Reading an antibody interface with a YdhG-like protein

The target is a YdhG-like domain-containing protein from Bacteroidota, possibly one domain of a longer chain. The binder is an antibody Fv.

Target sequence: MASEIAELDNYYLKHPEPIQGCLLALKSIILAADKEISHERIYQIPFFCYKGKKLCFLWVNRKKLLLGFVEDKSLFPKIPGVRSKDQFSTMIIDPNADLPLEIILKNLQDGIAKYDRL

Starting binder: VH: EVKLEESGGGLVQPGGSMKLSCAASGFDDLNFRMDWVRQSPEKGLEWVAEIKTESKGYATNYAESVKGRFTISRDDSRSVVYLQMNNLKPEDTGIYYCTGLNFIYWGQGTTLTVSS VL: DIVLTQSPASLAVSLGQRATISCRASESLSSGGYSQLNWFQQKAGQPPKFLIYAASVLRSGVPARFSGSGSGTDFSLIIHPVEEDDTAVYFCQQEDKFPYTFGGGTKLEIK

The predicted pose of the binder on its target:
């Protein structure tokens, strides 16, 4: 029986290149962004949690590589004019292109800051 | 189009004081750690100080060589980071860079010369 | 403090060839299975320019001829093929353990 760590590693390794290499690069970016980020298997996909709270996830869905930043509208002030049903801030990652490093890091820092303010 | 721009360097005598400023533009916010790094021919690149975000209480850390003499601060409403430098020594001479977002963003630097 | 030792101190490489720059850390940088080691390029009269995050992830806009590898204590920056515009000093830098430290630099010249 594989451990949760082994199942999590297997999620990355089961994908063909160039998706596999891209997933591993994204894992490195996210884990290096803050030492309080943990790597967890939630809903059978890689999640990254900050001090126990879900921060972001990696998901290959229908051959698309998604980096999702978890939004919980109850954690943030409601902004007039924004639809109440917007649930996720997701990025479709092109595994054949340069990763948008600055955008990814900034989104991580924004999520961390929001959790720190709670 | 993002930009960091340092100012306030110059010539100062040993024991003097100087305040550097770093103006940040093109950012939606400065919700990331800011650092000062200096460069000299003798010591190369040397990290000087950091200041964390508002959400981390604006916590600061300093290199041992400047602790007690230098103070980093930030004013997020004006998008400016400061470095107050007191009791300056010749070994503080160098180019001072403002950096942000895990050392990804760098200004052009401002030169401090501490000499008699 | 973590000492980053770069080698060689300088090298000259023919246009179109491979340049390899090494950075060795005095302590392991991969305590969590990933490396917090960055690479920078500095051209004369300019600030350092960020190239590589976390040993191997290129900053957006950095040409694909740059690559980084390594883990633990041993890291490499590879430039292949080398172009004239690559004349610069290259630095490694770690964010794994406080205080943050930089390597001494490696000067690359195109001969």
């Amino acid at each position: 029986m594989a451990s949760e760590i082994a199942e999590l590693d297997n999620y990355y390794l089961k994908h063909p290149e160039p998706i596999q290499g891209c997933l591993l690069a994204l894992k490195s970016i996210i884990l290096a962004a803050d030492k309080e980020i943990s790597h967890e298997r939630i809903y059978q996909i890689p999640f990254f949690c900050y001090k126990g709270k879900k921060l972001c996830f990696l998901w290959v869905n229908r051959k698309k590589l998604l980096l999702g930043f978890v939004e919980d509208k109850s954690l943030f002030p409601k902004i007039p004019g924004v639809r109440s049903k917007d649930q996720f801030s997701t990025m479709i990652i092109d595994p054949n292109a340069d990763l948008p490093l600055e955008i990814i890091l900034k989104n991580l820092q924004d999520g961390i800051a929001k959790y720190d303010r709670l | 189009e993002v930009k960091l721009e340092e100012s306030g360097g110059g010539l100062v005598q040993p024991g003097g004081s100087m305040k550097l400023s770093c103006a940040a533009s093109g950012f939606d916010d400065l919700n990331f750690r800011m650092d000062w790094v200096r460069q000299s021919p003798e010591k190369g690149l040397e990290w000087v100080a950091e200041i964390k975000t508002e959400s981390k209480g604006y916590a600061t850390n300093y290199a041992e060589s400047v602790k007690g003499r230098f103070t980093i601060s930030r004013d997020d409403s004006r998008s400016v980071v400061y470095l107050q430098m007191n009791n300056l020594k010749p070994e503080d001479t160098g180019i001072y860079y403002c950096t942000g977002l895990n050392f990804i963003y760098w200004g052009q630097g401002t030169t401090l010369t501490v000499s008699s | 403090d973590i000492v980053l030792t770069q080698s060689p101190a300088s090298l000259a490489v023919s246009l179109g060839q491979r340049a390899t720059i090494s950075c060795r850390a005095s302590e392991s940088l991969s305590s969590g299975g990933y490396s917090q080691l960055n690479w920078f390029q500095q051209k004369a009269g300019q600030p350092p320019k960020f190239l590589i995050y976390a040993a191997s992830v290129l900053r957006s806009g950095v040409p694909a001829r740059f690559s980084g590898s390594g883990s633990g204590t041993d890291f490499s920056l590879i430039i292949h093929p080398v172009e004239e515009d690559d004349t610069a000093v290259y630095f490694c830098q770690q964010e794994d353990k406080f205080p943050y430290t930089f390597g001494g630099g490696t000067k690359l010249e195109i001969k």

The site is mostly helical. One stretch offers nonpolar A25, I29, L31 and A32, while another runs from L101 to R117, mixing leucines with charged residues. Numbering is sequential along each chain, and binder residues always carry VH or VL. All structures and binding effects here are predictions and may be mistaken.

Which is predicted to bind more tightly, the starting design or a mutant with Y to N at VH position 105 and Q to L at VL position 36? Neither; they look equivalent. The asparagine gives up the tyrosine's packing against target E102, while the leucine rests on A32 as glutamine does.

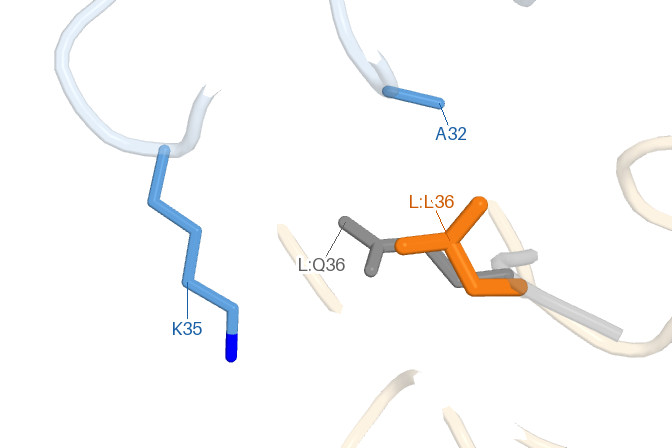
Q to L at VL 36 near A32 and K35, with the old side chain gray, the new orange and target residues blue. In every panel, a dashed line is a polar contact in that particular model; only those that persist from model to model count as bonds in the text.

How does D to N at VH position 29 look? Promising: predicted binding improves, and this becomes the current lead. The CDR-H1 aspartate forms a salt bridge with target K106 but sits near negative D110. Neutral asparagine hydrogen-bonds to both, plausibly keeping an attraction while shedding a repulsion.

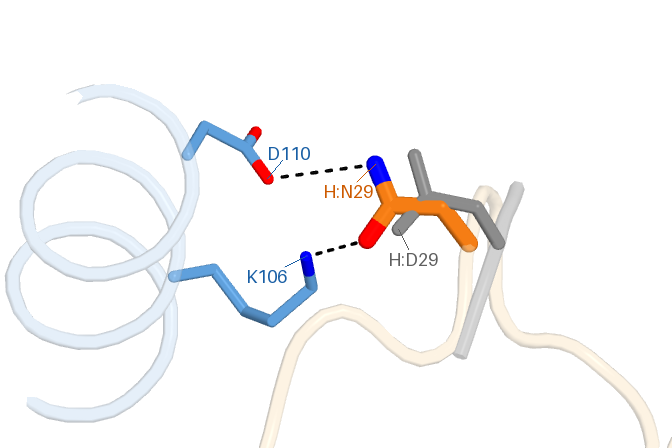
D to N at VH 29, beside target K106 and D110.

Does D to F at VL position 96 damage binding? It doesn't; predicted binding is stable, and the current lead stays. This CDR-L3 residue hydrogen-bonds to target K35 through its backbone, which phenylalanine does equally well.

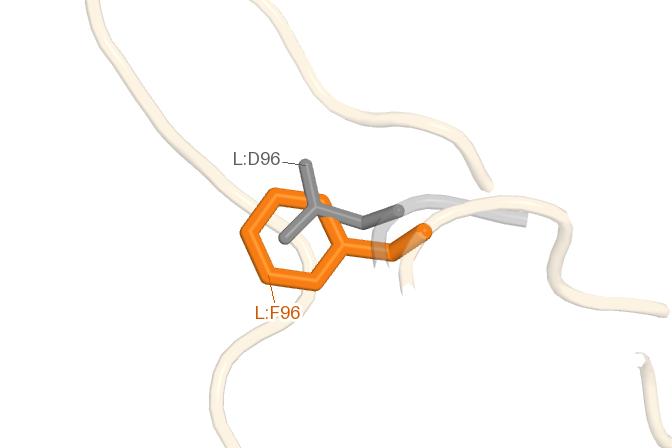
D to F at VL 96, with no target residue close enough to draw.

Would L to V at VL position 29, with Y to V at VL position 34, make a better binder? Probably, yes, and both are carried forward. VL 29 has no steady target contact either way. At VL 34, valine loses tyrosine's hydrogen bond to the backbone of target L31 but still packs against L31 and A32. A compact nonpolar group may suit that patch, though either CDR-L1 replacement could be responsible.

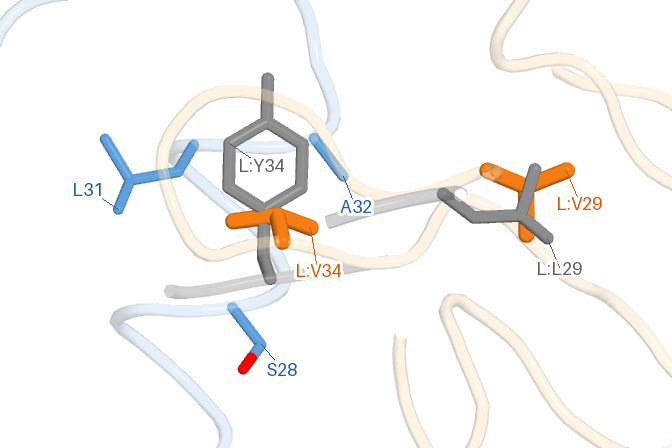
Y to V at VL 34 and L to V at VL 29, with target S28, L31 and A32.

Which should bind more tightly, the current lead or a mutant with V to L at VL position 57? The current lead, by a wide predicted margin. Both side chains contact target A25 and I29, but the backbone hydrogen bond from VL G61 to target D98 disappears. Perhaps the longer leucine shifts CDR-L2 away from a snug fit.

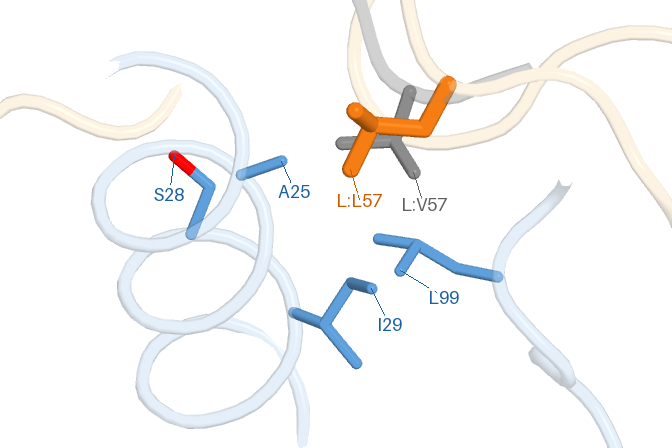
V to L at VL 57, among target A25, S28, I29 and L99.

How do L to Y at VH position 101 and Q to D at VL position 36 look? Very poor: predicted binding deteriorates sharply. The CDR-H3 leucine lies against target E102, L105 and K106, and the glutamine against A32. The mutant cannot be placed reliably, so crowding by tyrosine or an unwelcome charge near A32 remains conjecture.

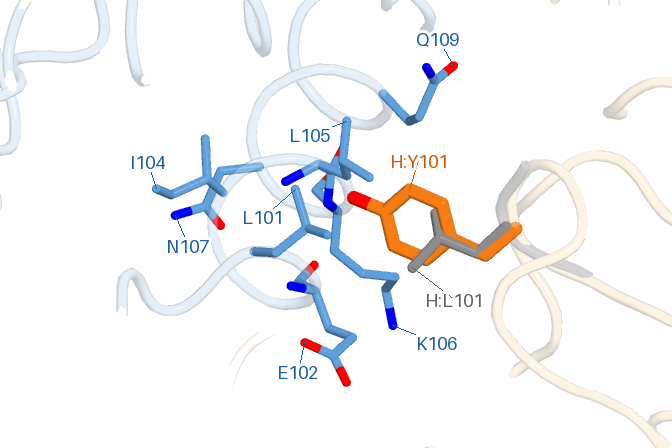
L to Y at VH 101, laid onto the earlier design's pose near target E102, L105 and K106.

Do L to I at VH position 101 and Y to N at VH position 105 damage binding? They do; predicted binding suffers. Isoleucine keeps only target L105 of leucine's three partners, and asparagine again loses E102. Since the latter replacement appeared in a neutral pair earlier, isoleucine's different branching is the likelier cause.

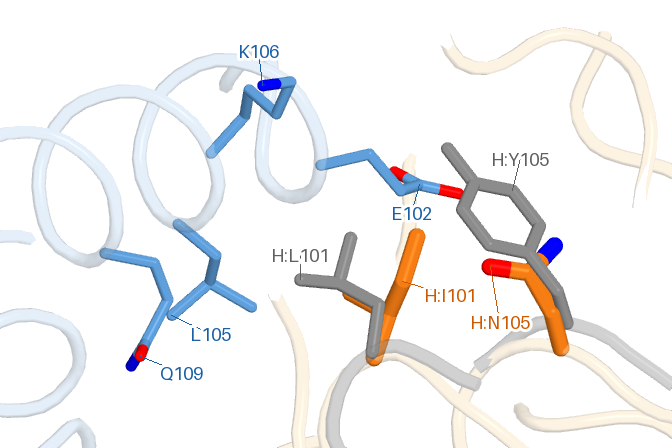
L to I at VH 101 and Y to N at VH 105, with target E102, L105, K106 and Q109.

Would S to Y at VH position 55, with S to Y at VL position 60, improve the binder? Probably not; it looks far worse. The VH serine sits against target A113, while the VL serine grazes D98 and L99. Either ring might be too bulky, but no trustworthy model of the complex emerges to tell us.

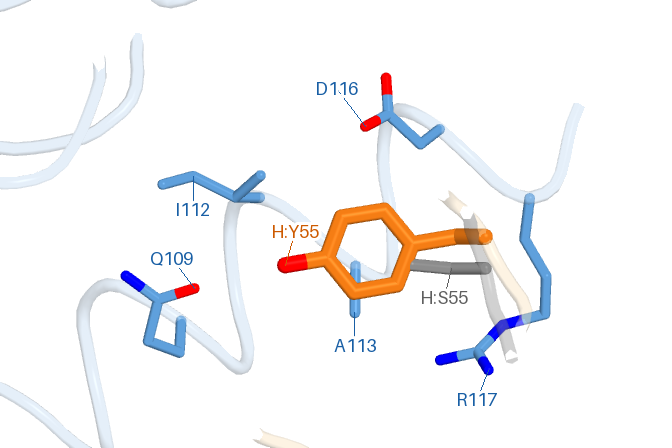
S to Y at VH 55, near target Q109, A113, D116 and R117.

Which is predicted to bind more tightly, the current lead or a mutant with T to P at VH position 53 and N to L at VH position 102? The mutant, which takes over as the current lead. At VH 102, an asparagine that just brushes target Q109 gives way to a leucine packed against L105, which VH I104 now contacts too. VH 53 makes no steady contact before or after. A fuller hydrophobic cluster is an appealing explanation, but proline may also help by stiffening CDR-H2.

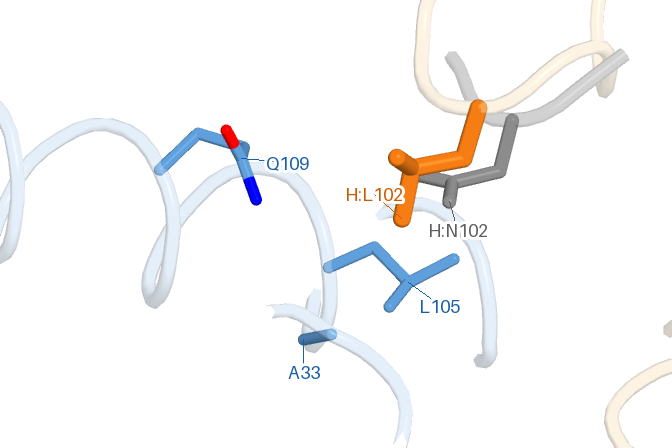
N to L at VH 102, with target A33, L105 and Q109.

How do N to D at VH position 29 and Q to G at VL position 36 look? Unremarkable, with predicted binding unchanged, so neither is kept. Aspartate restores both the salt bridge to target K106 and the proximity to D110, while glycine loses A32. The contacts don't explain why undoing an earlier gain costs nothing here; asparagine's advantage may depend on context.

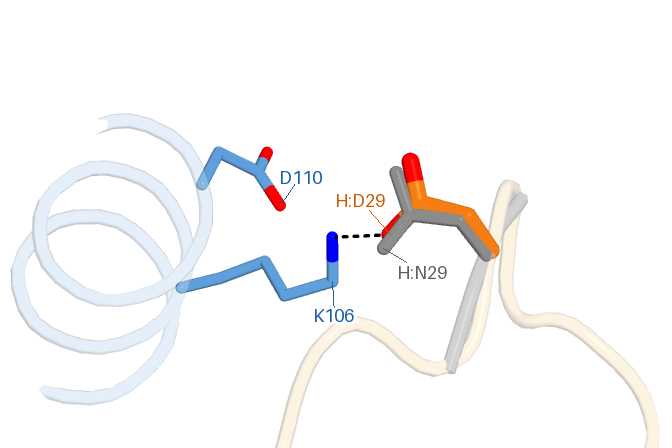
N to D at VH 29, beside target K106 and D110.

Do S to R at VH position 55 and Q to G at VL position 36 damage binding? They do; predicted binding suffers badly. Serine packs against target A113 and R117. Arginine keeps A113, adding a salt bridge to D116 and a hydrogen bond to Q109. Yet VH E54 loses its salt bridge to R117, and VH N29 loses both hydrogen bonds. Glycine again gives up A32, but having just seen it tolerated, we suspect that the long arginine displaces its neighbors.

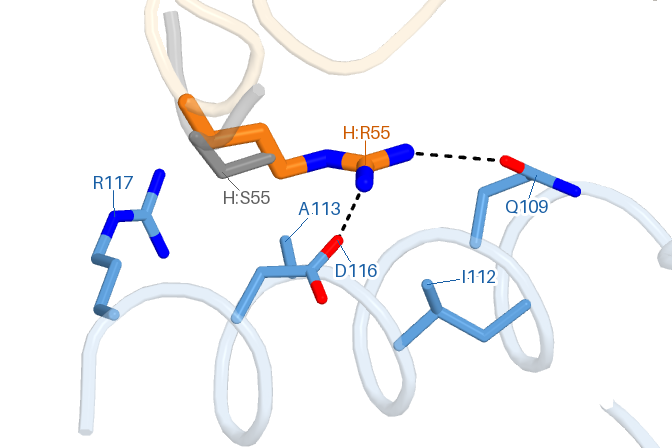
S to R at VH 55, near target Q109, A113, D116 and R117.

Would N to Y at VH position 31, with F to L at VH position 32, make a better binder? Probably not; it looks much worse. Tyrosine packs against target D110 and A113 but lacks asparagine's hydrogen bonds to D110 and R117. Leucine contacts Q109 instead of phenylalanine's partner, K106, and VH N29 loses its hydrogen bonds too. Together they seem to dismantle CDR-H1's polar network.

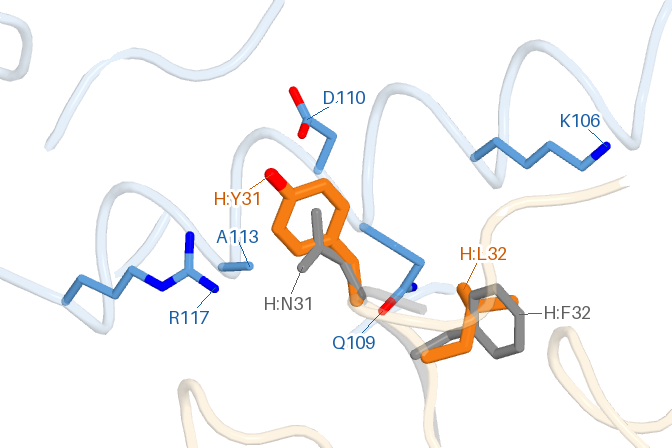
N to Y at VH 31 and F to L at VH 32, with target K106, D110, A113 and R117.

Which is expected to bind more tightly, the current lead or a mutant with only Q to L at VL position 36? Neither, so glutamine stays. Both lie against target A32, suggesting that this contact needs no amide.

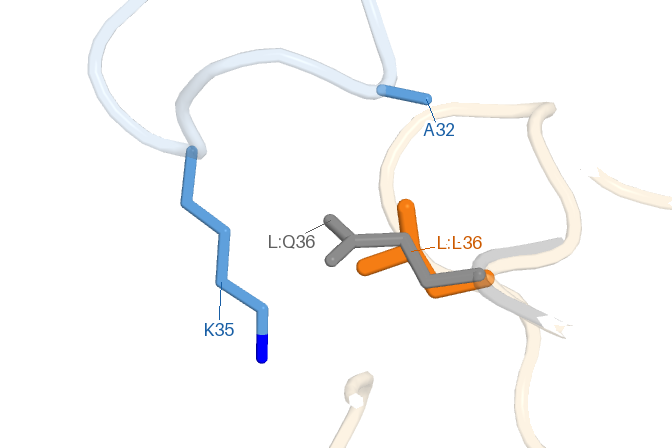
Q to L at VL 36, near target A32 and K35.

How does R to A at VL position 59 look? Unremarkable: predicted binding holds, and the current lead remains. Alanine loses arginine's salt bridge and packing with target E102, but VL S60 gains hydrogen bonds to E102 and the L99 backbone, which may compensate.

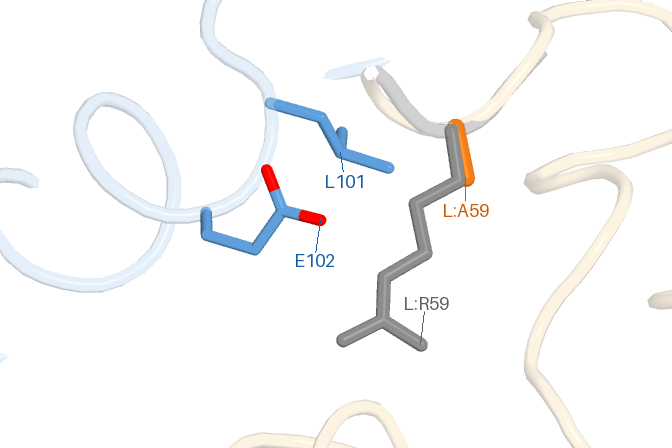
R to A at VL 59, beside target L101 and E102.

Do L to P at VH position 101 and S to N at VL position 60 damage binding? They do; predicted binding weakens. Proline abandons target L105 and K106 and only skims Q109, while VH N29 and VH F32 also lose K106. The new asparagine, unlike the lightly touching serine, hydrogen-bonds to the target's L101 backbone. The lost packing probably outweighs that gain.

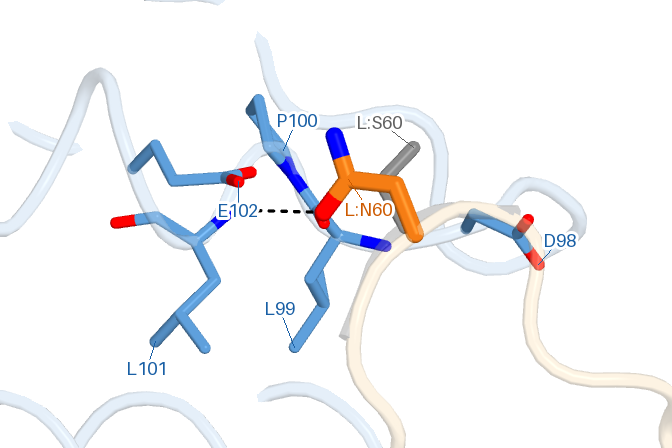
S to N at VL 60, along target D98 to E102.

Would Q to F at VL position 36, with R to K at VL position 59, improve the binder? Probably not; it looks unchanged, and neither is kept. Phenylalanine extends glutamine's contact with target A32 to K35, and lysine preserves the E102 salt bridge while touching L101. The extra contacts bring no net predicted benefit.

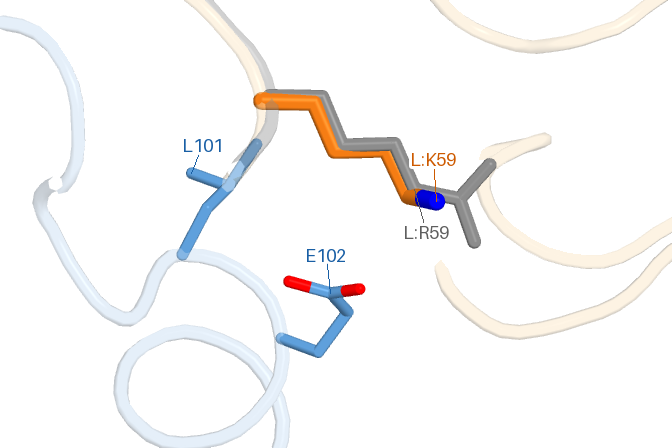
R to K at VL 59, beside target L101 and E102.

The best design overall therefore carries VH N29, P53 and L102 with VL V29 and V34. It has a confidently modelled interface and is predicted to bind far better than the start.

Final binder: VH: EVKLEESGGGLVQPGGSMKLSCAASGFDNLNFRMDWVRQSPEKGLEWVAEIKPESKGYATNYAESVKGRFTISRDDSRSVVYLQMNNLKPEDTGIYYCTGLLFIYWGQGTTLTVSS VL: DIVLTQSPASLAVSLGQRATISCRASESVSSGGVSQLNWFQQKAGQPPKFLIYAASVLRSGVPARFSGSGSGTDFSLIIHPVEEDDTAVYFCQQEDKFPYTFGGGTKLEIK

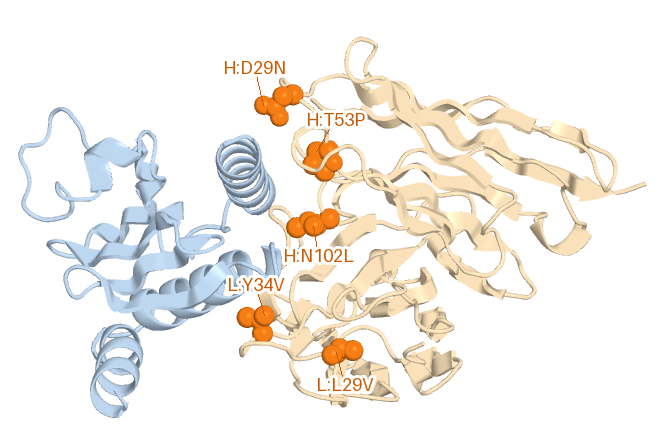
The final complex, target pale blue and binder pale orange, with changed side chains as orange spheres.

So what does this target want? The predictions favor leucines at VH 101 and 102 against target L105, and compact valines at VL 34 and 57 against the patch from A25 to A32, which VL Y53 also covers. Around target K106, D110 and R117, they favor hydrogen-bonding asparagines at VH 31 and, less firmly, VH 29, with VH F32 packed alongside. A small serine suits VH 55, between VH E54 and VH K56, which pair with target R117 and D116. Several of these preferences rest on paired replacements.

VL 36, 59 and 96 appear tolerant. The predictions argue against lengthening VL 57, enlarging VH 55, exchanging the leucine at VH 101, or gaining new contacts at the expense of CDR-H1's hydrogen bonds.